Engineer: This site asks a binder to cover a few hydrophobic side chains while accommodating the lysines, arginines and acidic residues around them. The target is a gamma-glutamylcyclotransferase AIG2-like domain-containing protein from Archaeoglobales.

Target sequence: MLLFAYGTLMDIEKAGKILKKRVKTARKAFLPNYRITFNVPSPYGTGNPNIEFGGEGVWGVVYEVDERTLELLDNVSPRYRRIEVEVIVNCERVKAWTYVGRVVEDVKPDRSCIERILRGARTHGLPEEYIRSIEEMLKR

Starting minibinder, 83 residues: MPRPRRLVYIKLPDDSEIYIFRNKKGLVEGVLITEDGDEIKLLEGFSEEELKDPRALARIAFKRIKELKEKGEVKGVIVFYEE

In silico complex, binder last:
């Protein structure tokens, strides 16, 4: 089963404990026509990462995982739901599961989430221009 | 009315995590995700009555962690005992 991670799940060492020993492969991936947002409400009054249709695209990672891993991830947060999307990996279209917010609110992005996304993006070698666009969110 | 899948979440002082949830078979299941990412089964197969008391589910999970520590199957997990 394939999982597209665009948020804190890219940072396996700190945020992705469920993924730490369950990822068979990890490949850079691009989700066209979406944009990254930070509008899933957290207990701290900030916004956790999300994606919404209508944008220039979202870079992330496609993980190869088993069904058990997705079952565990479904129970990480009740604020997310699992959907299927089509991403580009090495110029090929690939269907993958991903997590999107069930409920969104106009809140400030959680800075810790942005930092974890940056760490994951750098670890997986996502494009520098994309990484810079995420870094600019820390200045707001 | 749909029931929540996750019933209990506990983050332990060593950054390990306990998840108790209704699995795909409709049974209550509990797991420990260790700091290193290992999955350890704590409980499975509880009745609907037990689903209504998350503190009872947590106590069963902590008792199971204690048993696993005594057998040497779990390390580094802090367990709190209440009587």
């Amino acid at each position: 089963m394939l999982l597209f991670a665009y948020g804190t799940l890219m940072d396996i060492e700190k945020a992705g404990k469920i993924l730490k020993k369950r990822v068979k492969t990890a490949r850079k991936a691009f989700l066209p026509n979406y944009r990254i947002t930070f509008n899933v409400p957290s207990p701290y009054g900030t916004g956790n990462p999300n994606i919404e249709f209508g944008g220039e695209g979202v870079w992330g990672v496609v993980y190869e995982v088993d069904e058990r891993t997705l079952e565990l991830l479904d129970n990480v947060s009740p604020r997310y739901r699992r959907i299927e999307v089509e991403v580009i990996v090495n110029c090929e279209r690939v269907k993958a599961w991903t997590y999107v917010g069930r409920v969104v609110e106009d809140v400030k992005p959680d800075r810790s989430c942005i930092e974890r996304i940056l760490r994951g993006a750098r670890t997986h070698g996502l494009p520098e221009e994309y990484i810079r666009s995420i870094e600019e969110m820390l200045k707001r | 009315m749909p029931r929540p899948r996750r019933l209990v979440y506990i983050k332990l002082p060593d950054d390990s995590e306990i998840y108790i949830f209704r699995n795909k078979k409709g049974l209550v299941e509990g797991v420990l995700i260790t700091e290193d990412g290992d999955e350890i089964k704590l409980l499975e197969g509880f009745s609907e009555e037990e689903l209504k008391d998350p503190r009872a589910l947590a106590r069963i999970a902590f008792k199971r962690i204690k048993e696993l520590k005594e057998k040497g199957e779990v390390k580094g997990v802090i367990v709190f005992y209440e009587e």

Analyst: Every structure and outcome here is a computed prediction, unchecked by experiment. The binder starts with its strands against the target's helices, and Tyr19 covers target Ile18 and Val76. Each candidate is compared with the parent, the best design so far.

Engineer: Binder Phe21 packs against target Glu71, Leu72 and Asn75, while Lys24 pairs with target Glu67 and touches Glu71. Tell me if Phe21Glu with Lys24Pro compromises binding.

Analyst: Yes, predicted binding is badly compromised, and no reliable pose emerges. Removing a ring and a salt bridge while adding an acid near target Glu71 probably costs too much.

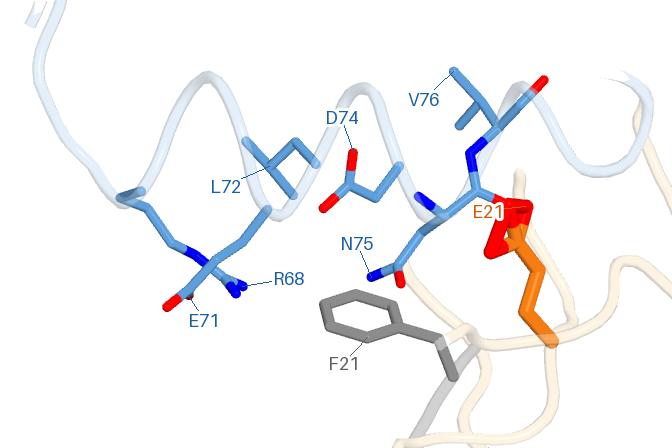
Phe21Glu beside target Glu71, Leu72 and Asn75, with the old side chain gray, the new orange and target residues blue. In every panel, a dashed line is a polar contact in that particular model; the text goes by what most predictions agree on, which may be fewer bonds.

Engineer: Binder Asp53 and Gly76 have no steady target contacts. Would Asp53Glu with Gly76Gln be worth keeping?

Analyst: Yes, predicted binding improves greatly, and this becomes the parent. Gln76 hydrogen-bonds to target Tyr44, while Glu53 stays uninvolved. The pose shifts: binder Leu7 gains target Val76 and Pro78, and Arg6 leaves Asn75 and Val76. The glutamine plausibly anchors this arrangement, though it isn't tested alone.

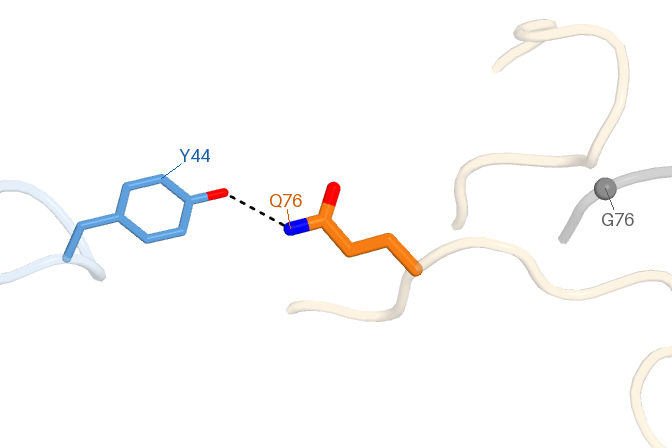
Gly76Gln near target Tyr44, with the old binder laid onto the new pose.

Engineer: Binder Glu29 pairs with target Arg68, and Glu35's backbone hydrogen-bonds to target Lys20. Does Glu29Asp with Glu35Asp leave affinity intact?

Analyst: No, predicted affinity drops sharply, with no dependable pose. Both charges survive, so shorter reach or aspartate's poor fit in a strand might matter, but the cause is unclear.

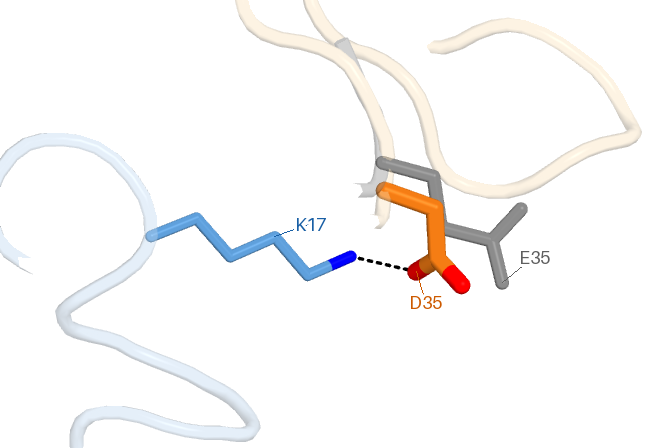
Glu35Asp near target Lys17.

Engineer: Binder Asp15 grazes target Lys17, and Phe21 now rests on target Asn75. Would Asp15Gln with Phe21Gln bind any differently from the parent?

Analyst: Yes, far more weakly in the prediction, without a convincing pose. Losing the ring is again a suspect, although Asp15's charge goes too.

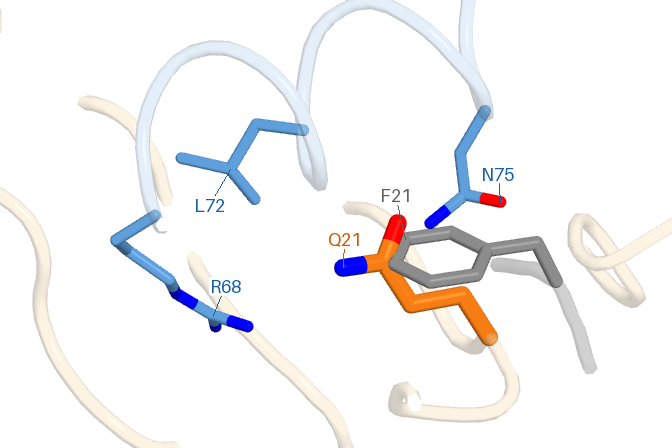
Phe21Gln beside target Arg68, Leu72 and Asn75.

Engineer: Binder Glu17 only brushes target Lys17. Tell me if Glu17Phe compromises binding alongside Phe21Thr, at the Asn75 contact.

Analyst: Yes, severely, as modelled. Phe17 reaches target Ile18, Thr21 keeps Asn75, and binder Tyr19 gains target Leu72 and Asn75. Those contacts don't explain the decline, but each smaller, polar replacement of Phe21 accompanies a large loss.

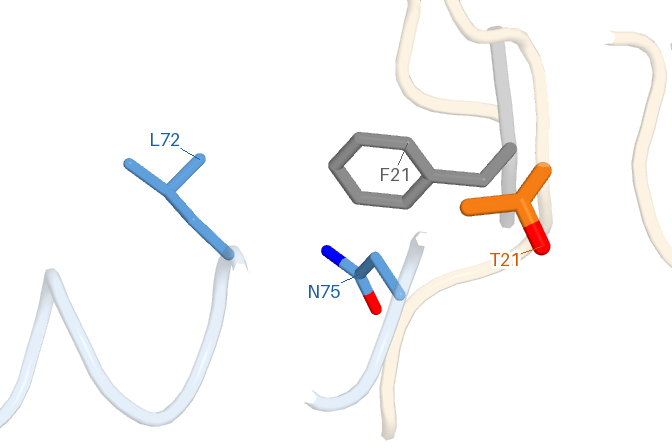
Phe21Thr beside target Leu72 and Asn75.

Engineer: Binder Ile20 has no lasting target contact. Would Ile20Phe be worth adopting with Glu17Asn, at that glancing Lys17 contact?

Analyst: Yes, predicted binding improves, giving a new parent. Neither residue gains a contact, but binder Phe21 regains target Leu72, Lys11 hydrogen-bonds to target Tyr44, and Gln76 packs against that tyrosine. The benefit seems indirect, perhaps from how the sheet settles.

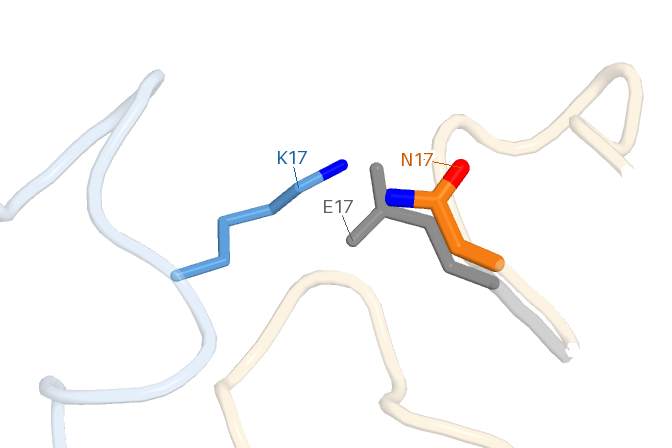
Glu17Asn near target Lys17.

Engineer: Binder Glu35 now skims target Lys17 and Lys20, and Glu39 forms salt bridges with target Arg22 and Arg68. Does Glu35Arg with Glu39Asp leave affinity intact?

Analyst: Yes, predicted affinity is about the same, so the parent stays. Arg35 remains peripheral, and Asp39 keeps only the Arg22 bridge. One arginine partner apparently suffices.

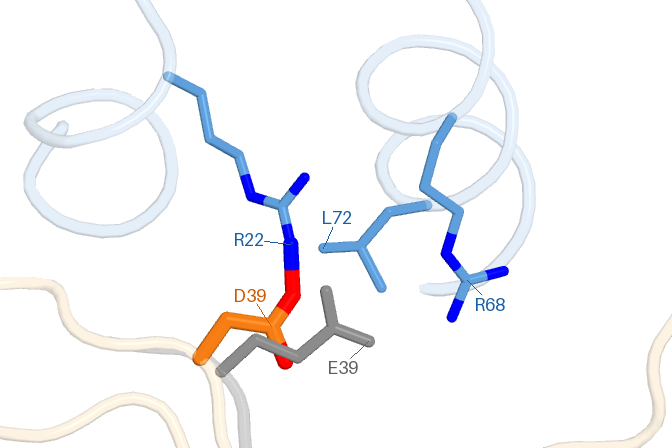
Glu39Asp with target Arg22, Arg68 and Leu72.

Engineer: Binder Ser16 lightly touches target Lys17, as Lys41 does target Arg68. Would Ser16Gly with Lys41Ala bind any differently?

Analyst: Yes, much more weakly by prediction, with no trustworthy pose. Such faint contacts hardly explain that; glycine may loosen the strand.

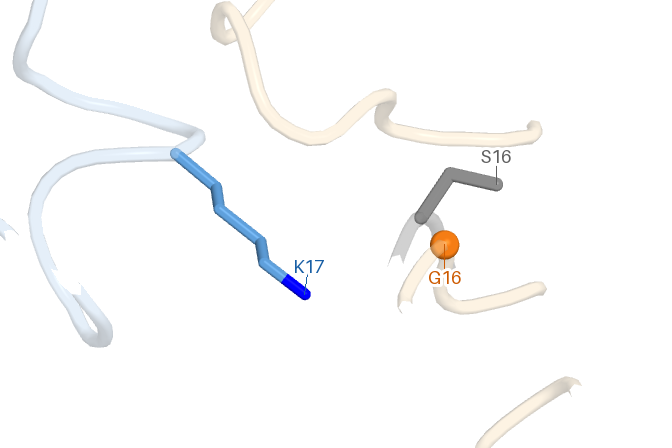
Ser16Gly near target Lys17.

Engineer: Binder Glu29 pairs with target Arg68 but sits near Glu71, and Asp36 grazes target Lys20 and Lys21. Tell me if Glu29Gly with Asp36Leu compromises binding.

Analyst: No, predicted binding is intact, though no better, so the parent stands. Gly29 loses contact and Leu36 stays marginal. Shedding a repulsion may offset the lost salt bridge, which means shorter reach at 29 is a poor explanation for the earlier aspartate result.

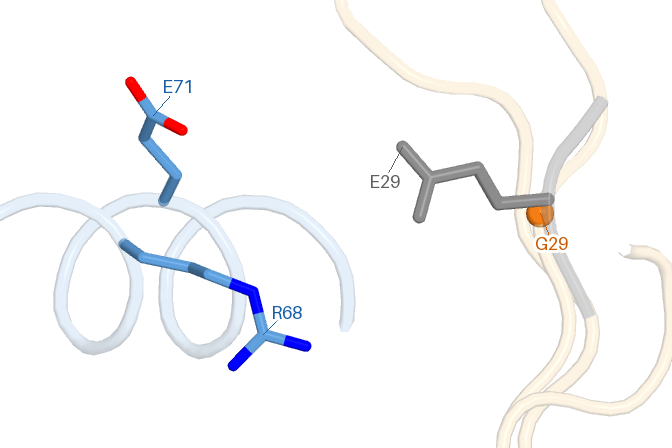
Glu29Gly near target Arg68 and Glu71.

Engineer: Binder Val31 just reaches target Arg68 and Leu72, and Phe80 lies against target Pro78 and Arg79. Would Val31Glu with Phe80Ile be worth keeping?

Analyst: No, predicted binding declines. Glu31 pairs with Arg68 and Ile80 keeps both partners, but binder Lys11 loses its bond to target Tyr44. A charge beside Leu72, or less coverage without the ring, could outweigh the new salt bridge.

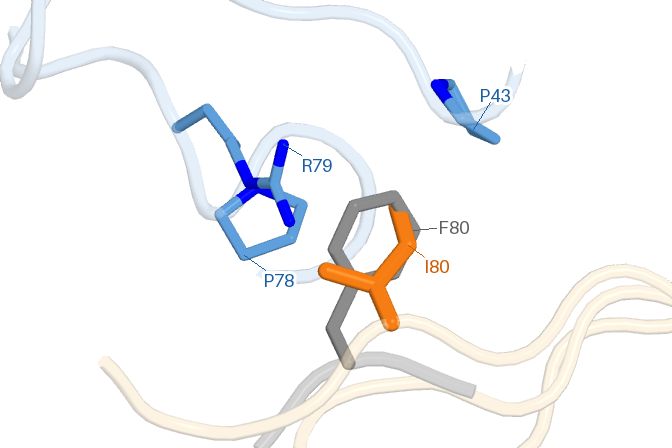
Phe80Ile against target Pro43, Pro78 and Arg79.

Engineer: Binder Arg6 packs against target Pro78, close to the like-charged Arg102. Does Arg6Trp leave affinity intact when combined with Phe80Lys, at the Pro78 and Arg79 contact?

Analyst: No, predicted affinity falls steeply. Trp6 finds no steady partner, and Lys80 keeps only Pro78. Binder Glu82 gains a salt bridge to target Arg102, but contacts with target Pro43 and Tyr44 are lost. Lysine probably suits a proline and arginine surface poorly.

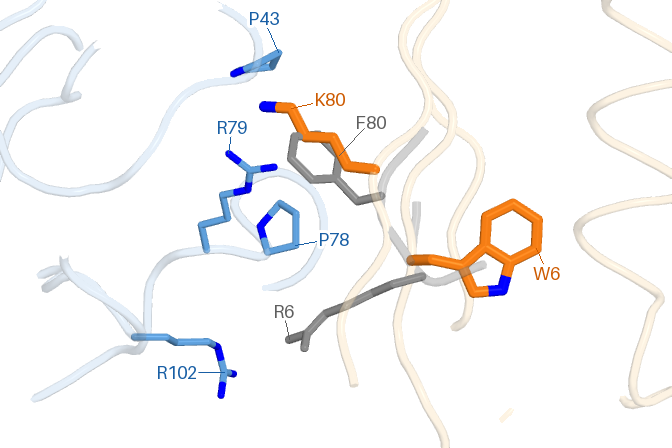
Phe80Lys and Arg6Trp near target Pro43, Pro78, Arg79 and Arg102.

Engineer: Binder Asp15 now makes a backbone hydrogen bond to target Lys17. Would Asp15Gln bind differently together with Val31Trp, at the edge of Arg68 and Leu72?

Analyst: Yes, far more weakly in the prediction, and the pose becomes uncertain. Tryptophan may be too bulky here, but Asp15Gln now appears in two large losses and could be responsible.

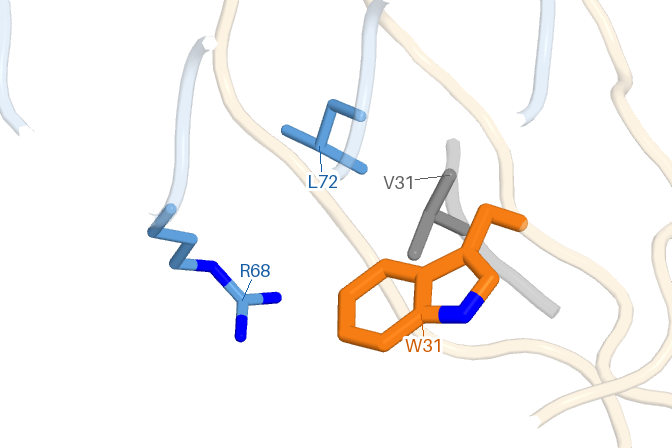
Val31Trp beside target Arg68 and Leu72.

Engineer: Binder Leu7 covers target Val76 and Pro78, and Glu39 pairs with both Arg22 and Arg68. Tell me if Leu7Arg with Glu39Val compromises binding.

Analyst: Yes, predicted binding suffers greatly. Arg7 hydrogen-bonds to the backbone of target Asp74 and Asn75 but leaves Val76. Val39 touches target Leu72, which binder Phe21 loses. New hydrogen bonds apparently cannot repay the lost hydrophobic cover and both salt bridges.

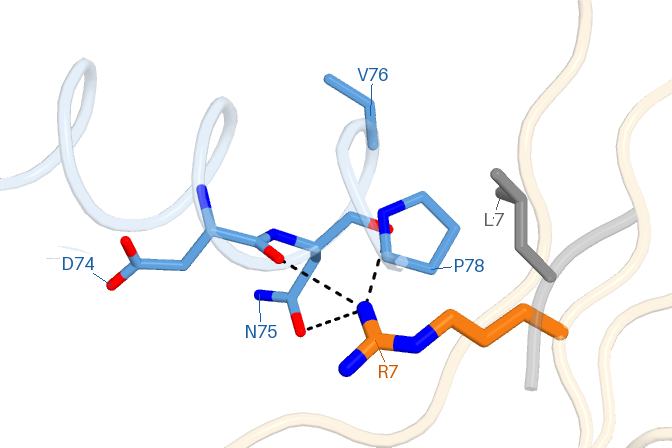
Leu7Arg with target Asp74, Asn75, Val76 and Pro78.

Engineer: Binder Ile78 rests on target Pro43, and Phe80 on Pro78 and Arg79. Would Ile78Arg with Phe80Asn be worth adopting?

Analyst: No, predicted binding declines heavily. Neither new residue holds the target, and binder Leu7 also loses its packing, despite salt bridges gained elsewhere. Polar side chains seem unable to grip these prolines.

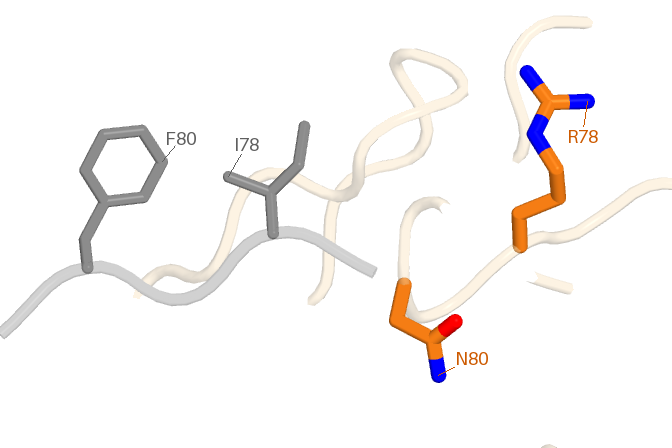
Phe80Asn and Ile78Arg, with the old binder laid onto the new pose and no target residue close enough to draw.

Engineer: Binder Gly37 skirts target Lys17, Lys20 and Lys21. Does Gly37Leu leave affinity intact along with Ile78Ala, at the Pro43 contact?

Analyst: No, predicted affinity drops sharply, and no credible pose remains. Leucine may crowd the helix or strain a backbone that needs glycine, while alanine probably covers too little of Pro43.

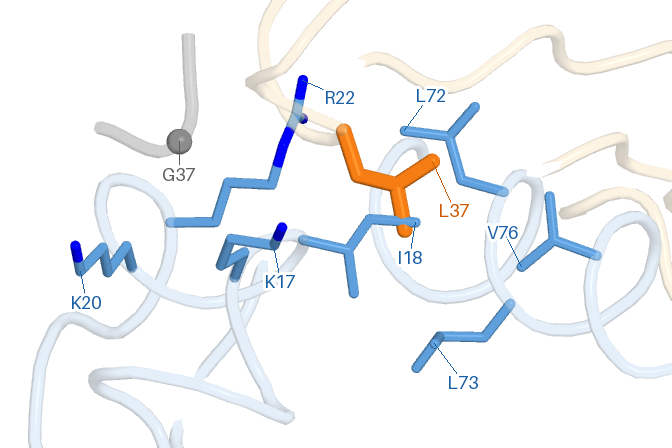
Gly37Leu laid onto the parent's pose, near target Lys17, Ile18, Lys20 and Arg22.

Engineer: Binder Arg5 and Arg55 sit in loops without steady target contacts. Would Arg5Ile with Arg55Gly bind any differently?

Analyst: Yes, more strongly by prediction, so this becomes the parent. Neither new residue engages the target, leaving the gain unexplained by contacts. Less positive charge might suit this basic site.

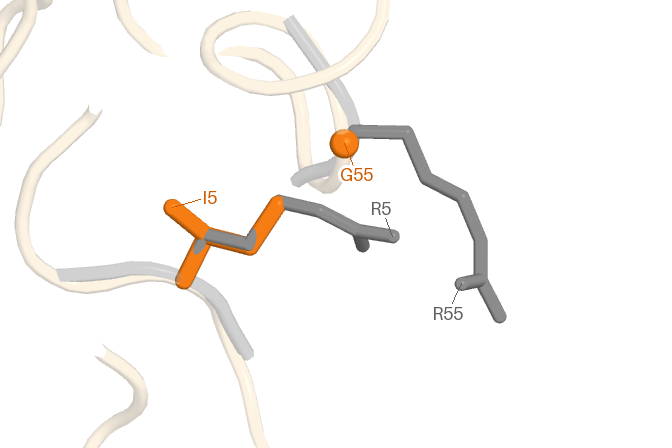
Arg5Ile and Arg55Gly, with no target residue close enough to draw.

Engineer: Which design is best overall?

Analyst: That one, with a confidently modelled interface and far better predicted binding than the start. It carries Arg5Ile, Glu17Asn, Ile20Phe, Asp53Glu, Arg55Gly and Gly76Gln.

Final sequence: MPRPIRLVYIKLPDDSNIYFFRNKKGLVEGVLITEDGDEIKLLEGFSEEELKEPGALARIAFKRIKELKEKGEVKQVIVFYEE

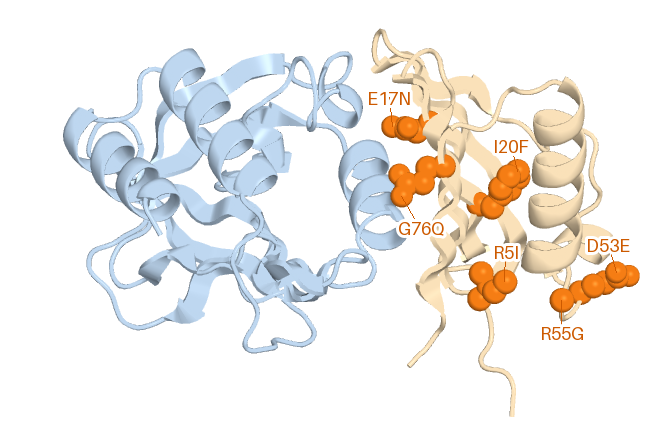
The final complex, with the target pale blue, the binder pale orange and side chains differing from the start as orange spheres.

Engineer: What does this target want from a binder?

Analyst: With mutations always paired, individual roles are inferences. The predictions favor hydrophobic cover from the binder's strands: Leu7 and Tyr19 on target Val76, Phe21 on Leu72 and Asn75, Ile33 on Ile18, and Ile78 and Phe80 across Pro43, Pro78 and Arg79. They also favor binder Gln76 hydrogen-bonding to target Tyr44, and an acid at 39 facing target Arg22. Binder Glu29's salt bridge looks dispensable.

They disfavor polar or charged replacements at binder positions 7, 21, 78 and 80, and shrinking Ile78. They also suggest keeping Asp15, Ser16, Val31 and Gly37, since even lightly touching residues may hold the interface in shape.